Engineer: The target is the cellobiose-specific IIA component of a Spiroplasma PTS system, with this sequence: MEKINLEEVSMFIISSAGIAKSNAILAIKAAKKLEFEKAEELLKIAEQEMINAHHAHFEVVSREATGKQLDFKLLFVHAEDQFLTTQAMIDLSKEMIEMYKIVHKK

The starting binder is a nanobody, numbered sequentially along its chain: QVQLVESGGGLVQVGGSLRLSCVVSGSIDINGIMGWYRQAPGKRREMVADILPTGFAMYAGSVKGRFTISRDNAKKTSYLQMNNVKPEDTGVYYCRLAKDIVYWGQGTQVTVSS

Predicted complex (target, then binder):
């Protein structure tokens, strides 16, 4: 049976979410400077990192769904909160960028 | 500045093997996620494999069990070992280093022929 290292998967999720968060913030800053093409590219990077994080998260969830007992790890709880809060941040970043476009008739 | 240079691409027969390399140059540490992405003509660029600095790897379902990603942190290099290649593996393969900023290579062509 395949073993999953919950600590390493959690670190992958945290790292991917952190990169996504950083690029979403950079996208807002680019939009603030009216660099909307750059902002869109940075959002694409953030969204790709969240896809990667989701893929790793799904590997954990699918293993648990097959009946394998997973030990509780506070690190995985932290990975979950970073994953979910970063998704919310990306959604807000998109709305903020749209607001900059409206203000500058873009 | 920071450059990612891919090598090892080329023509390979169906069922064959190929090894791609990516060297990171410039004054940057590689304490980030290294990865390989690919793009076939008319398709979106897709993730193939990612690897943490620790060596922990994640794979796309379509390549799992056939491809192996590895990294040599001392040489600032990542590798993609492609085994049992299929026609759908044809495309341009891009090296990626993801930190707070994401860096891409220029790509290397892999063509799988029957």
């Amino acid at each position: 049976m395949e073993k999953i290292n919950l600590e390493e998967v959690s670190m992958f999720i945290i790292s991917s979410a952190g990169i996504a968060k950083s690029n979403a913030i950079l996208a807002i800053k680019a939009a603030k400077k009216l660099e909307f093409e750059k902002a869109e590219e940075l959002l694409k990077i953030a969204e790709q990192e969240m896809i990667n994080a989701h893929h790793a998260h799904f590997e954990v969830v699918s293993r648990e769904a097959t009946g394998k007992q997973l030990d509780f790890k506070l690190l995985f709880v932290h990975a979950e909160d970073q994953f979910l809060t970063t998704q919310a941040m990306i959604d807000l970043s998109k709305e903020m960028i749209e607001m900059y476009k409206i203000v500058h008739k873009k | 500045q920071v450059q990612l240079v891919e090598s090892g691409g080329g023509l390979v027969q169906v069922g064959g093997s190929l090894r791609l390399s990516c060297v990171v140059s410039g004054s940057i540490d590689i304490n980030g996620i290294m990865g390989w992405y690919r793009q076939a003509p008319g398709k979106r660029r897709e993730m193939v494999a990612d690897i943490l600095p620790t060596g922990f790897a994640m794979y796309a379902g379509s390549v799992k069990g056939r491809f192996t990603i590895s990294r040599d942190n001392a040489k600032k290099t990542s590798y993609l070992q492609m085994n049992n290649v299929k026609p759908e593996d044809t495309g341009v393969y891009y090296c990626r280093l993801a930190k707070d900023i994401v860096y891409w290579g220029q790509g290397t062509q892999v063509t799988v022929s029957s």

Analyst: All structures and binding effects here are model predictions, so experiments might show something different.

Engineer: If the binder takes R96->K and D100->N, both in CDR3, are they worth keeping?

Analyst: Yes, predicted binding improves, and this mutant becomes the running best. K96 keeps the salt bridge that arginine makes with target E49. Neutral N100 retains the backbone hydrogen bond to target N23 and adds packing and a hydrogen bond with target S22, plausibly because an amide can donate as well as accept. Elsewhere, binder I33 gains target S16, binder Y59 loses its backbone bond to target H55, and binder D50 ends up near the like-charged E49. Neither mutation can be credited alone.

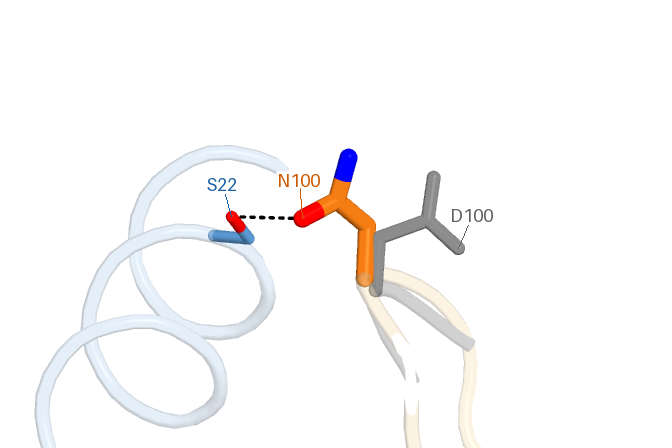
D100->N is shown beside target S22, with the old side chain gray, the new one orange and target residues blue. Each close-up shows one of several predicted models, with close polar atoms joined by dashes; the description keeps to bonds found in a majority of the models.

Engineer: What is your best estimate for F56->W with Y59->W in CDR2: do they strengthen, weaken or preserve binding?

Analyst: They roughly preserve it, by this estimate, so the running best stands. W56 covers target E8, V9 and F12 just as phenylalanine does. W59 only grazes target H55, where tyrosine has no steady contact. Binder T54 gains a hydrogen bond to E8 and binder M58 reaches target N52, without clear benefit.

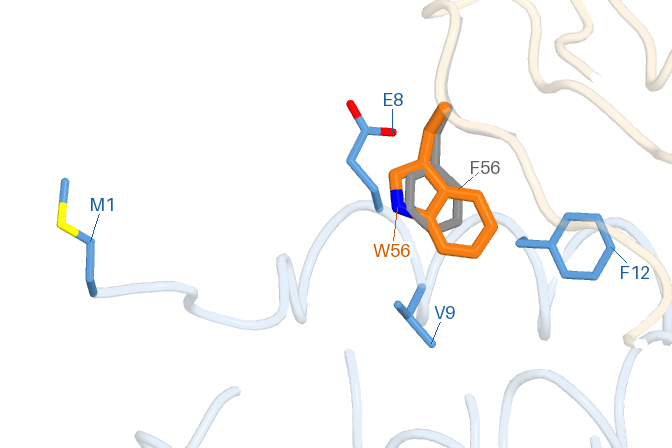
F56->W is shown with target M1, E8, V9 and F12.

Engineer: Gain, loss or no change from K96->R and V102->I in CDR3?

Analyst: A large predicted loss. In the running best, K96 pairs with target E49 and V102 packs against target I45. Both mutations are conservative, yet the mutant has no reliable placement on the target. Arginine makes that salt bridge in the starting design, so the extra bulk at 102 is a suspect, though unproven.

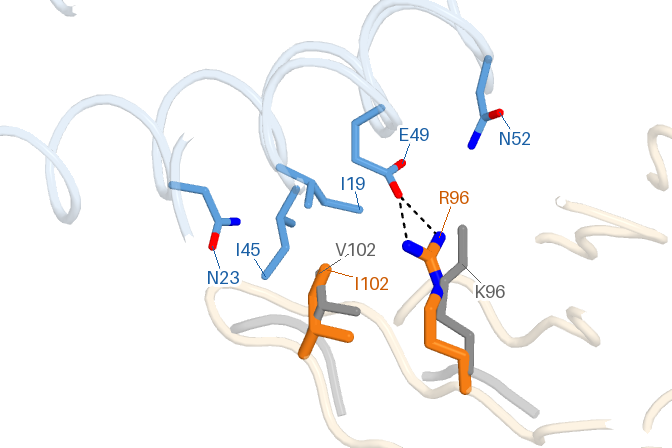
V102->I and K96->R are shown with target I19, N23, I45, E49 and N52.

Engineer: Would I33->F in CDR1 and A98->L in CDR3 be worth adopting?

Analyst: No, predicted binding falls sharply, with no trustworthy bound arrangement. Binder I33 lies against target S15, S16 and I19, and binder A98 also touches I19. Enlarging both side chains may crowd the same stretch of helix.

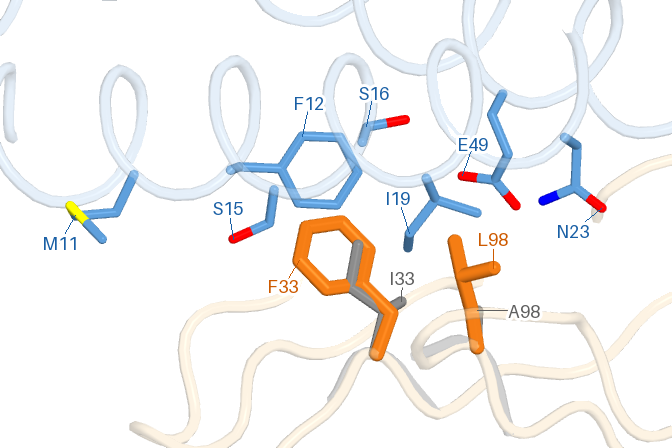
I33->F and A98->L are overlaid on the running best's pose, with target M11, F12, S15, S16, I19, N23 and E49.

Engineer: Would you estimate that I33->F with L52->M in CDR2 strengthens, weakens or preserves binding?

Analyst: It weakens it greatly, by this estimate, and the complex is again unresolved. Binder L52 normally rests on target M11 and F12, and methionine is a more flexible replacement. I33->F is shared with the previous mutant, suggesting that a rigid ring fits poorly by the target's serines, though it never appears alone.

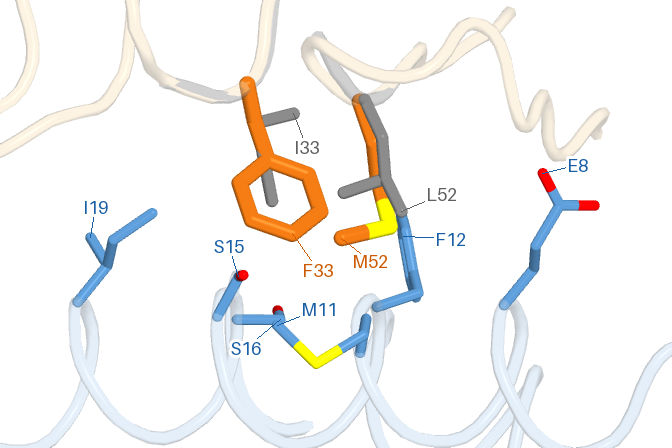
I33->F and L52->M are overlaid on the running best's pose, with target E8, M11, F12, S15, S16 and I19.

Engineer: And I33->Q with L52->I: gain, loss or no change?

Analyst: A predicted gain, and both carry forward into the new running best. Where isoleucine only packs, Q33 hydrogen-bonds to target S15 and S16 while still leaning on I19. Glutamine seems suited to this mixed surface, with an amide for the hydroxyls and a carbon stem for packing. I52 keeps leucine's contacts with target M11 and F12. Binder T54 now touches M11, and binder D50 is no longer close to target E49. The credit belongs to the pair.

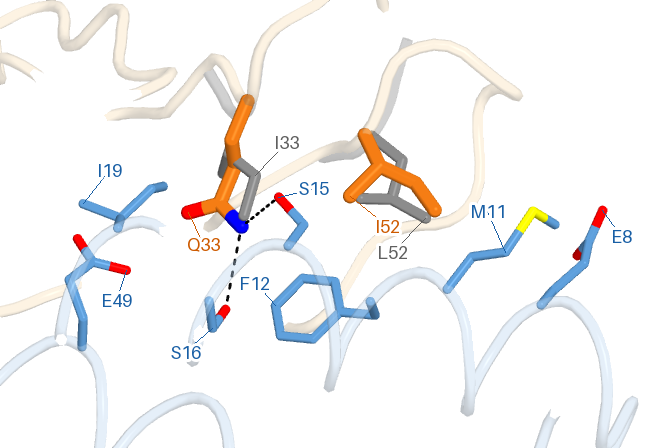
I33->Q and L52->I are shown with target E8, M11, F12, S15, S16, I19 and E49.

Engineer: Are D50->S and Y59->F in CDR2 worth keeping?

Analyst: No, expected binding drops steeply. Binder D50 packs on target F12 and hydrogen-bonds to target N52, whereas the shorter serine keeps only the packing. F59 makes a backbone hydrogen bond to target H55, which tyrosine merely brushes. Losing the bond to N52 may cost more than that returns.

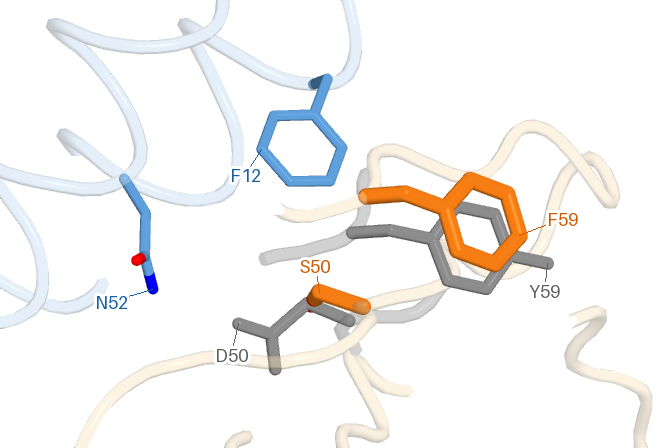
D50->S and Y59->F are shown with target F12 and N52.

Engineer: What is your estimate for Q33->S with A98->V: stronger, weaker or unchanged binding?

Analyst: Much weaker, by this estimate, with no dependable docking. Serine is polar but probably too short to reproduce binder Q33's reach across target S15, S16 and I19. Valine adds a branch where binder A98 already meets I19. Either could be responsible.

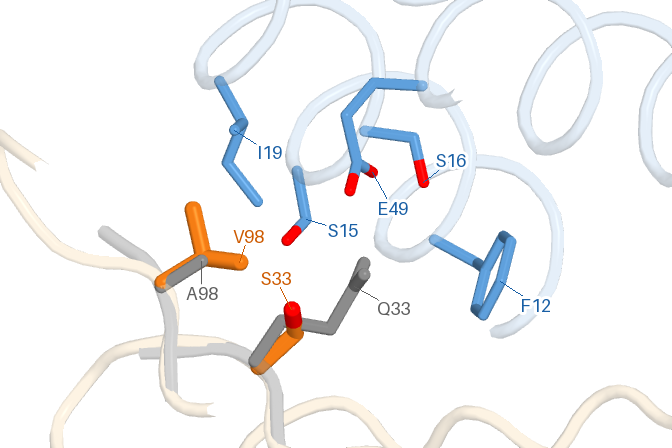
Q33->S and A98->V are overlaid on the running best's pose, with target F12, S15, S16, I19 and E49.

Engineer: Gain, loss or no change from M58->V and A98->M?

Analyst: A large computed loss, and the binder's position becomes uncertain. Its M58, in CDR2, spans target F12, H55 and A56, which a short valine may not manage. Methionine also puts a much longer chain in alanine's place against target I19.

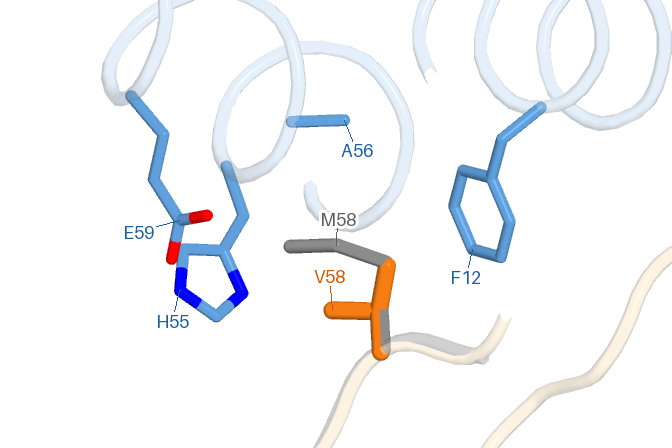
M58->V is overlaid on the running best's pose, with target F12, H55, A56 and E59.

Engineer: If I52->V and M58->T were adopted, would they be worth keeping?

Analyst: No, predicted binding declines heavily, and no convincing complex emerges. Binder I52 covers target M11 and F12, while binder M58 covers F12, H55 and A56. Shortening both probably strips nonpolar packing from around F12.

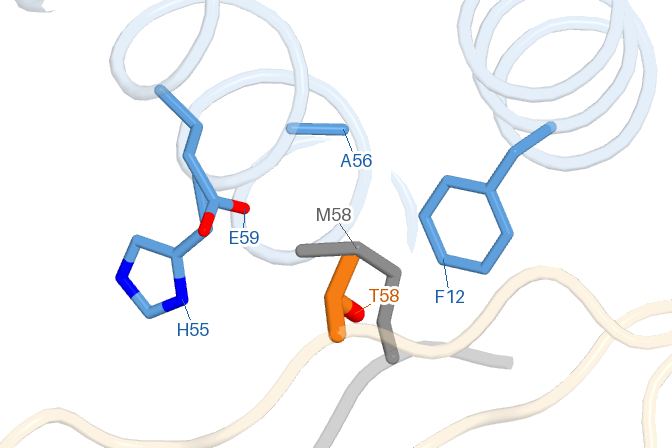
M58->T is shown with target F12, H55, A56 and E59.

Engineer: Do you expect D50->E with F56->R to strengthen, weaken or preserve binding?

Analyst: To weaken it severely, with no credible pose predicted. Glutamate lengthens the acid that bonds to target N52. Arginine might seem a partner for target E8, but it replaces a binder ring that also covers the nonpolar V9 and F12, where a charge may be unwelcome.

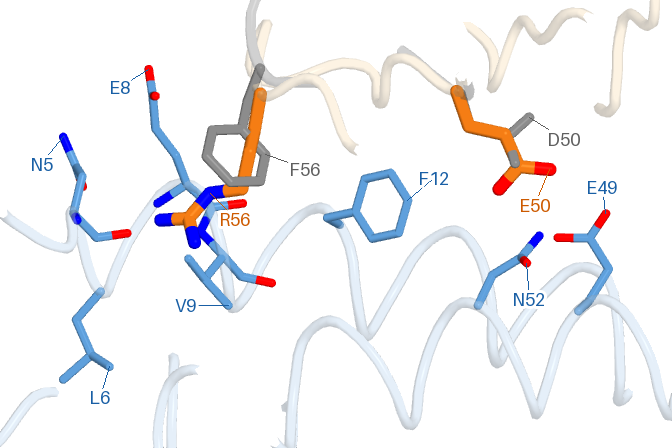
F56->R and D50->E are overlaid on the running best's pose, with target N5, L6, E8, V9, F12, E49 and N52.

Engineer: Gain, loss or no change from Q33->I and K96->R?

Analyst: A large predicted loss, without a settled placement. Isoleucine cannot make glutamine's hydrogen bonds to target S15 and S16, and arginine changes the partner of target E49. Both residues are in the starting binder, which does dock, so their effect seems to depend on the surrounding sequence.

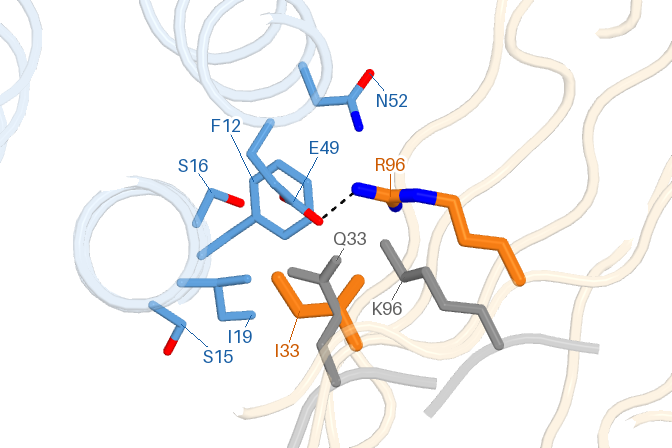
Q33->I and K96->R are shown with target F12, S15, S16, I19, E49 and N52.

Engineer: Would F56->D and N100->M be worth keeping?

Analyst: No, modelled binding is far poorer, and the nanobody sits differently. D56 leaves target E8, V9 and F12 to pack on I51 and hydrogen-bond to H54 and H55. M100 leaves target S22 and N23 for A88. An acid beside E8 and the loss of the amide at S22 could each disfavor the original arrangement.

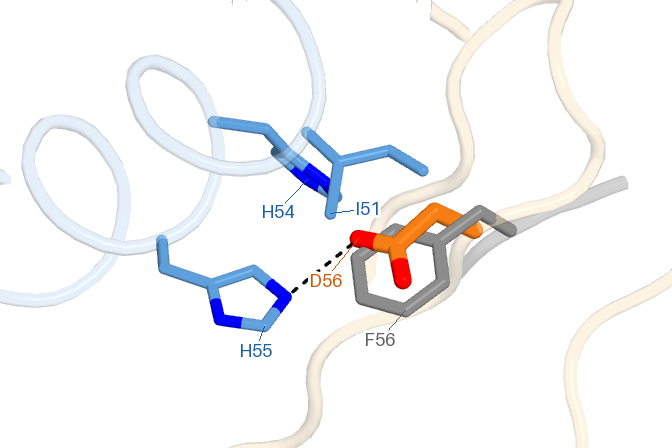
F56->D is shown with the two designs superimposed, beside target I51, H54 and H55.

Engineer: Your best estimate for F56->W with N100->L: do they strengthen, weaken or preserve binding?

Analyst: They weaken it substantially, by this estimate. W56 retains target E8, V9 and F12. L100 keeps only a backbone hydrogen bond to target S22, losing asparagine's side-chain contacts there and the bond to N23. Since W56 appears tolerated in an earlier mutant, leucine at this polar spot is the likelier cause.

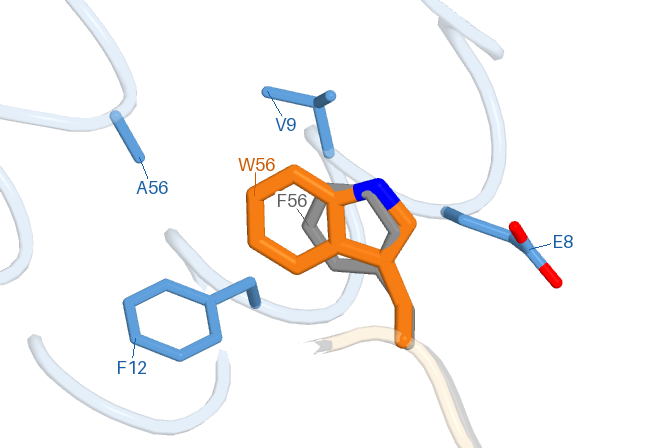
F56->W is shown with target E8, V9, F12 and A56.

Engineer: Gain, loss or no change from D50->I and T54->I in CDR2?

Analyst: A predicted loss, though milder than the others. I50 packs on target F12 and N52 but cannot make aspartate's hydrogen bond. I54 adds target E8 to threonine's contact with M11, while binder Y37 loses target Q48. The added nonpolar contact apparently does not repay those losses.

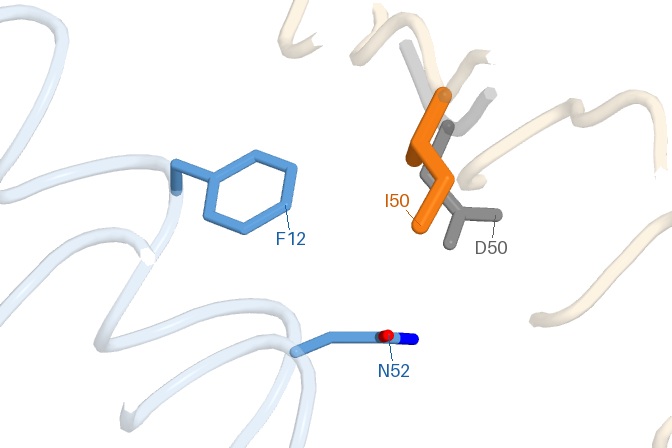
D50->I is shown with target F12 and N52.

Engineer: If we take D50->E and F56->I, are they worth keeping?

Analyst: No, predicted binding suffers badly. E50 keeps target F12 and the hydrogen bond to N52, but brings its charge near target E49, where repulsion is likely. I56 touches target E8 and M11, giving up the ring's hold on V9 and F12. Binder T54 also loses M11, and binder M58 loses target H55.

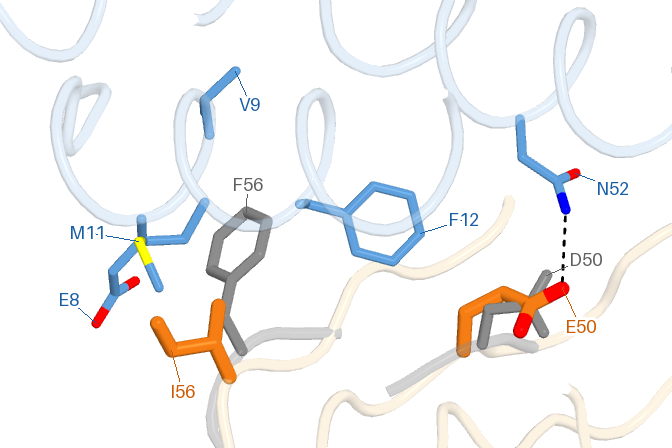
F56->I and D50->E are shown with target E8, V9, M11, F12 and N52.

Engineer: Would you estimate that D50->E with A98->T strengthens, weakens or preserves binding?

Analyst: It weakens it greatly, by this estimate. E50 keeps aspartate's contacts and adds packing on target N52, but again approaches E49. T98 touches target I19 as alanine does, yet nearby binder N100 loses its hold on target S22 and N23. Charge repulsion and a nudged CDR3 are both plausible causes.

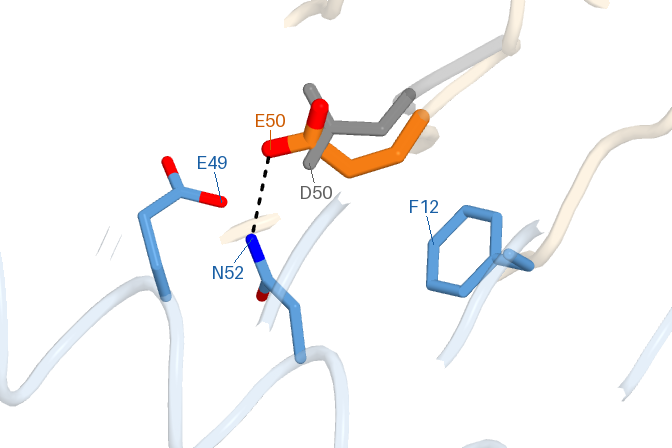
D50->E is shown with target F12, E49 and N52.

Engineer: Gain, loss or no change from M58->F with K99->D in CDR3?

Analyst: A large predicted loss, which the contacts do not readily explain. F58 keeps target F12, H55 and A56 and adds E59. D99, like lysine, only skims target I19. Binder M47 gains target N52, and binder T54 loses target M11. The stiffer ring or the charge reversal might matter.

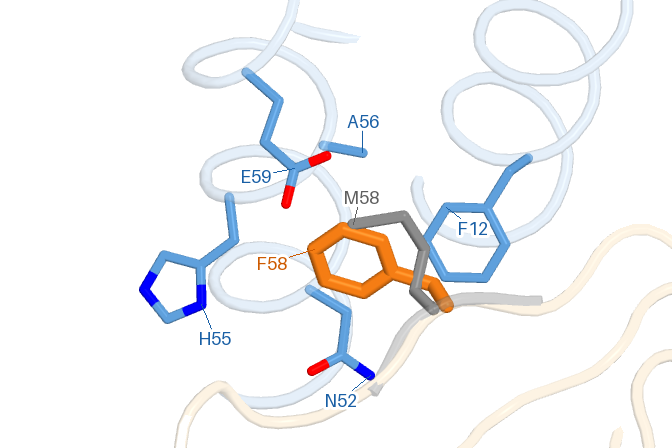
M58->F is shown with target F12, N52, H55, A56 and E59.

Engineer: Would F56->V with I101->N in CDR3 be worth adopting?

Analyst: No, expected binding falls a long way, and the placement is unreliable. Valine probably cannot cover target E8, V9 and F12 as the ring does. Binder I101 hardly meets target L26, so any effect of asparagine there may come through the loop's shape.

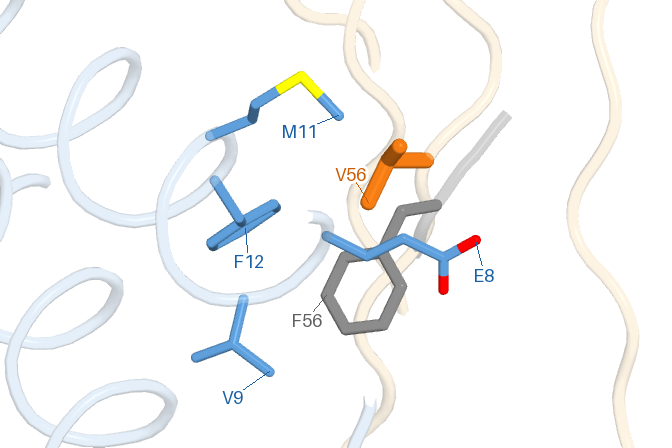
F56->V is shown with target E8, V9, M11 and F12.

Engineer: Which design is best overall?

Analyst: The one carrying I33->Q, L52->I, R96->K and D100->N. Its predicted binding is far better than the starting design's, with moderate confidence in the interface. Its sequence is: QVQLVESGGGLVQVGGSLRLSCVVSGSIDINGQMGWYRQAPGKRREMVADIIPTGFAMYAGSVKGRFTISRDNAKKTSYLQMNNVKPEDTGVYYCKLAKNIVYWGQGTQVTVSS

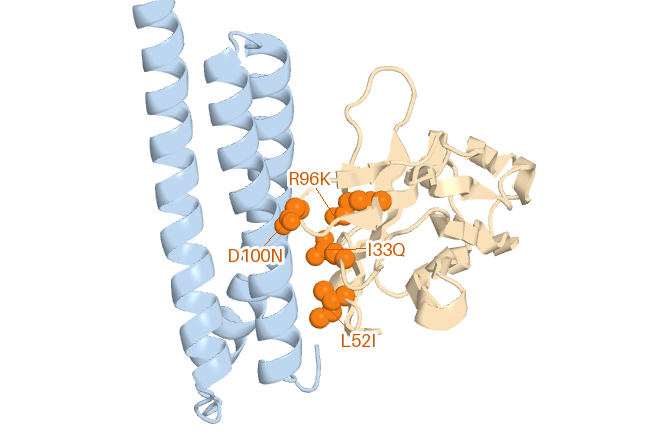
The whole final complex is shown with the target pale blue, the binder pale orange and side chains that differ from the start as orange spheres.

Engineer: What does this target want from a binder?

Analyst: The predictions favor chemistry matched to each patch of its helices. Around target V9, M11 and F12, they favor nonpolar cover from binder I52, M58 and an aromatic ring at 56. At the target's serines they favor amides: Q33 for S15 and S16, and N100 for S22 and the neighboring N23. Binder D50 and framework Y37 hydrogen-bond to target N52. Binder K96 and framework K64 pair with target E49 and E59, while small A98 and V102 meet target I19 and I45.

They disfavor a ring at binder position 33, enlarging 98, shortening 58, removing the ring at 56 or the amide at 100, and either losing the hydrogen bond at 50 or extending its acid toward target E49. Every mutant combines mutations, so these preferences for individual positions remain inferences.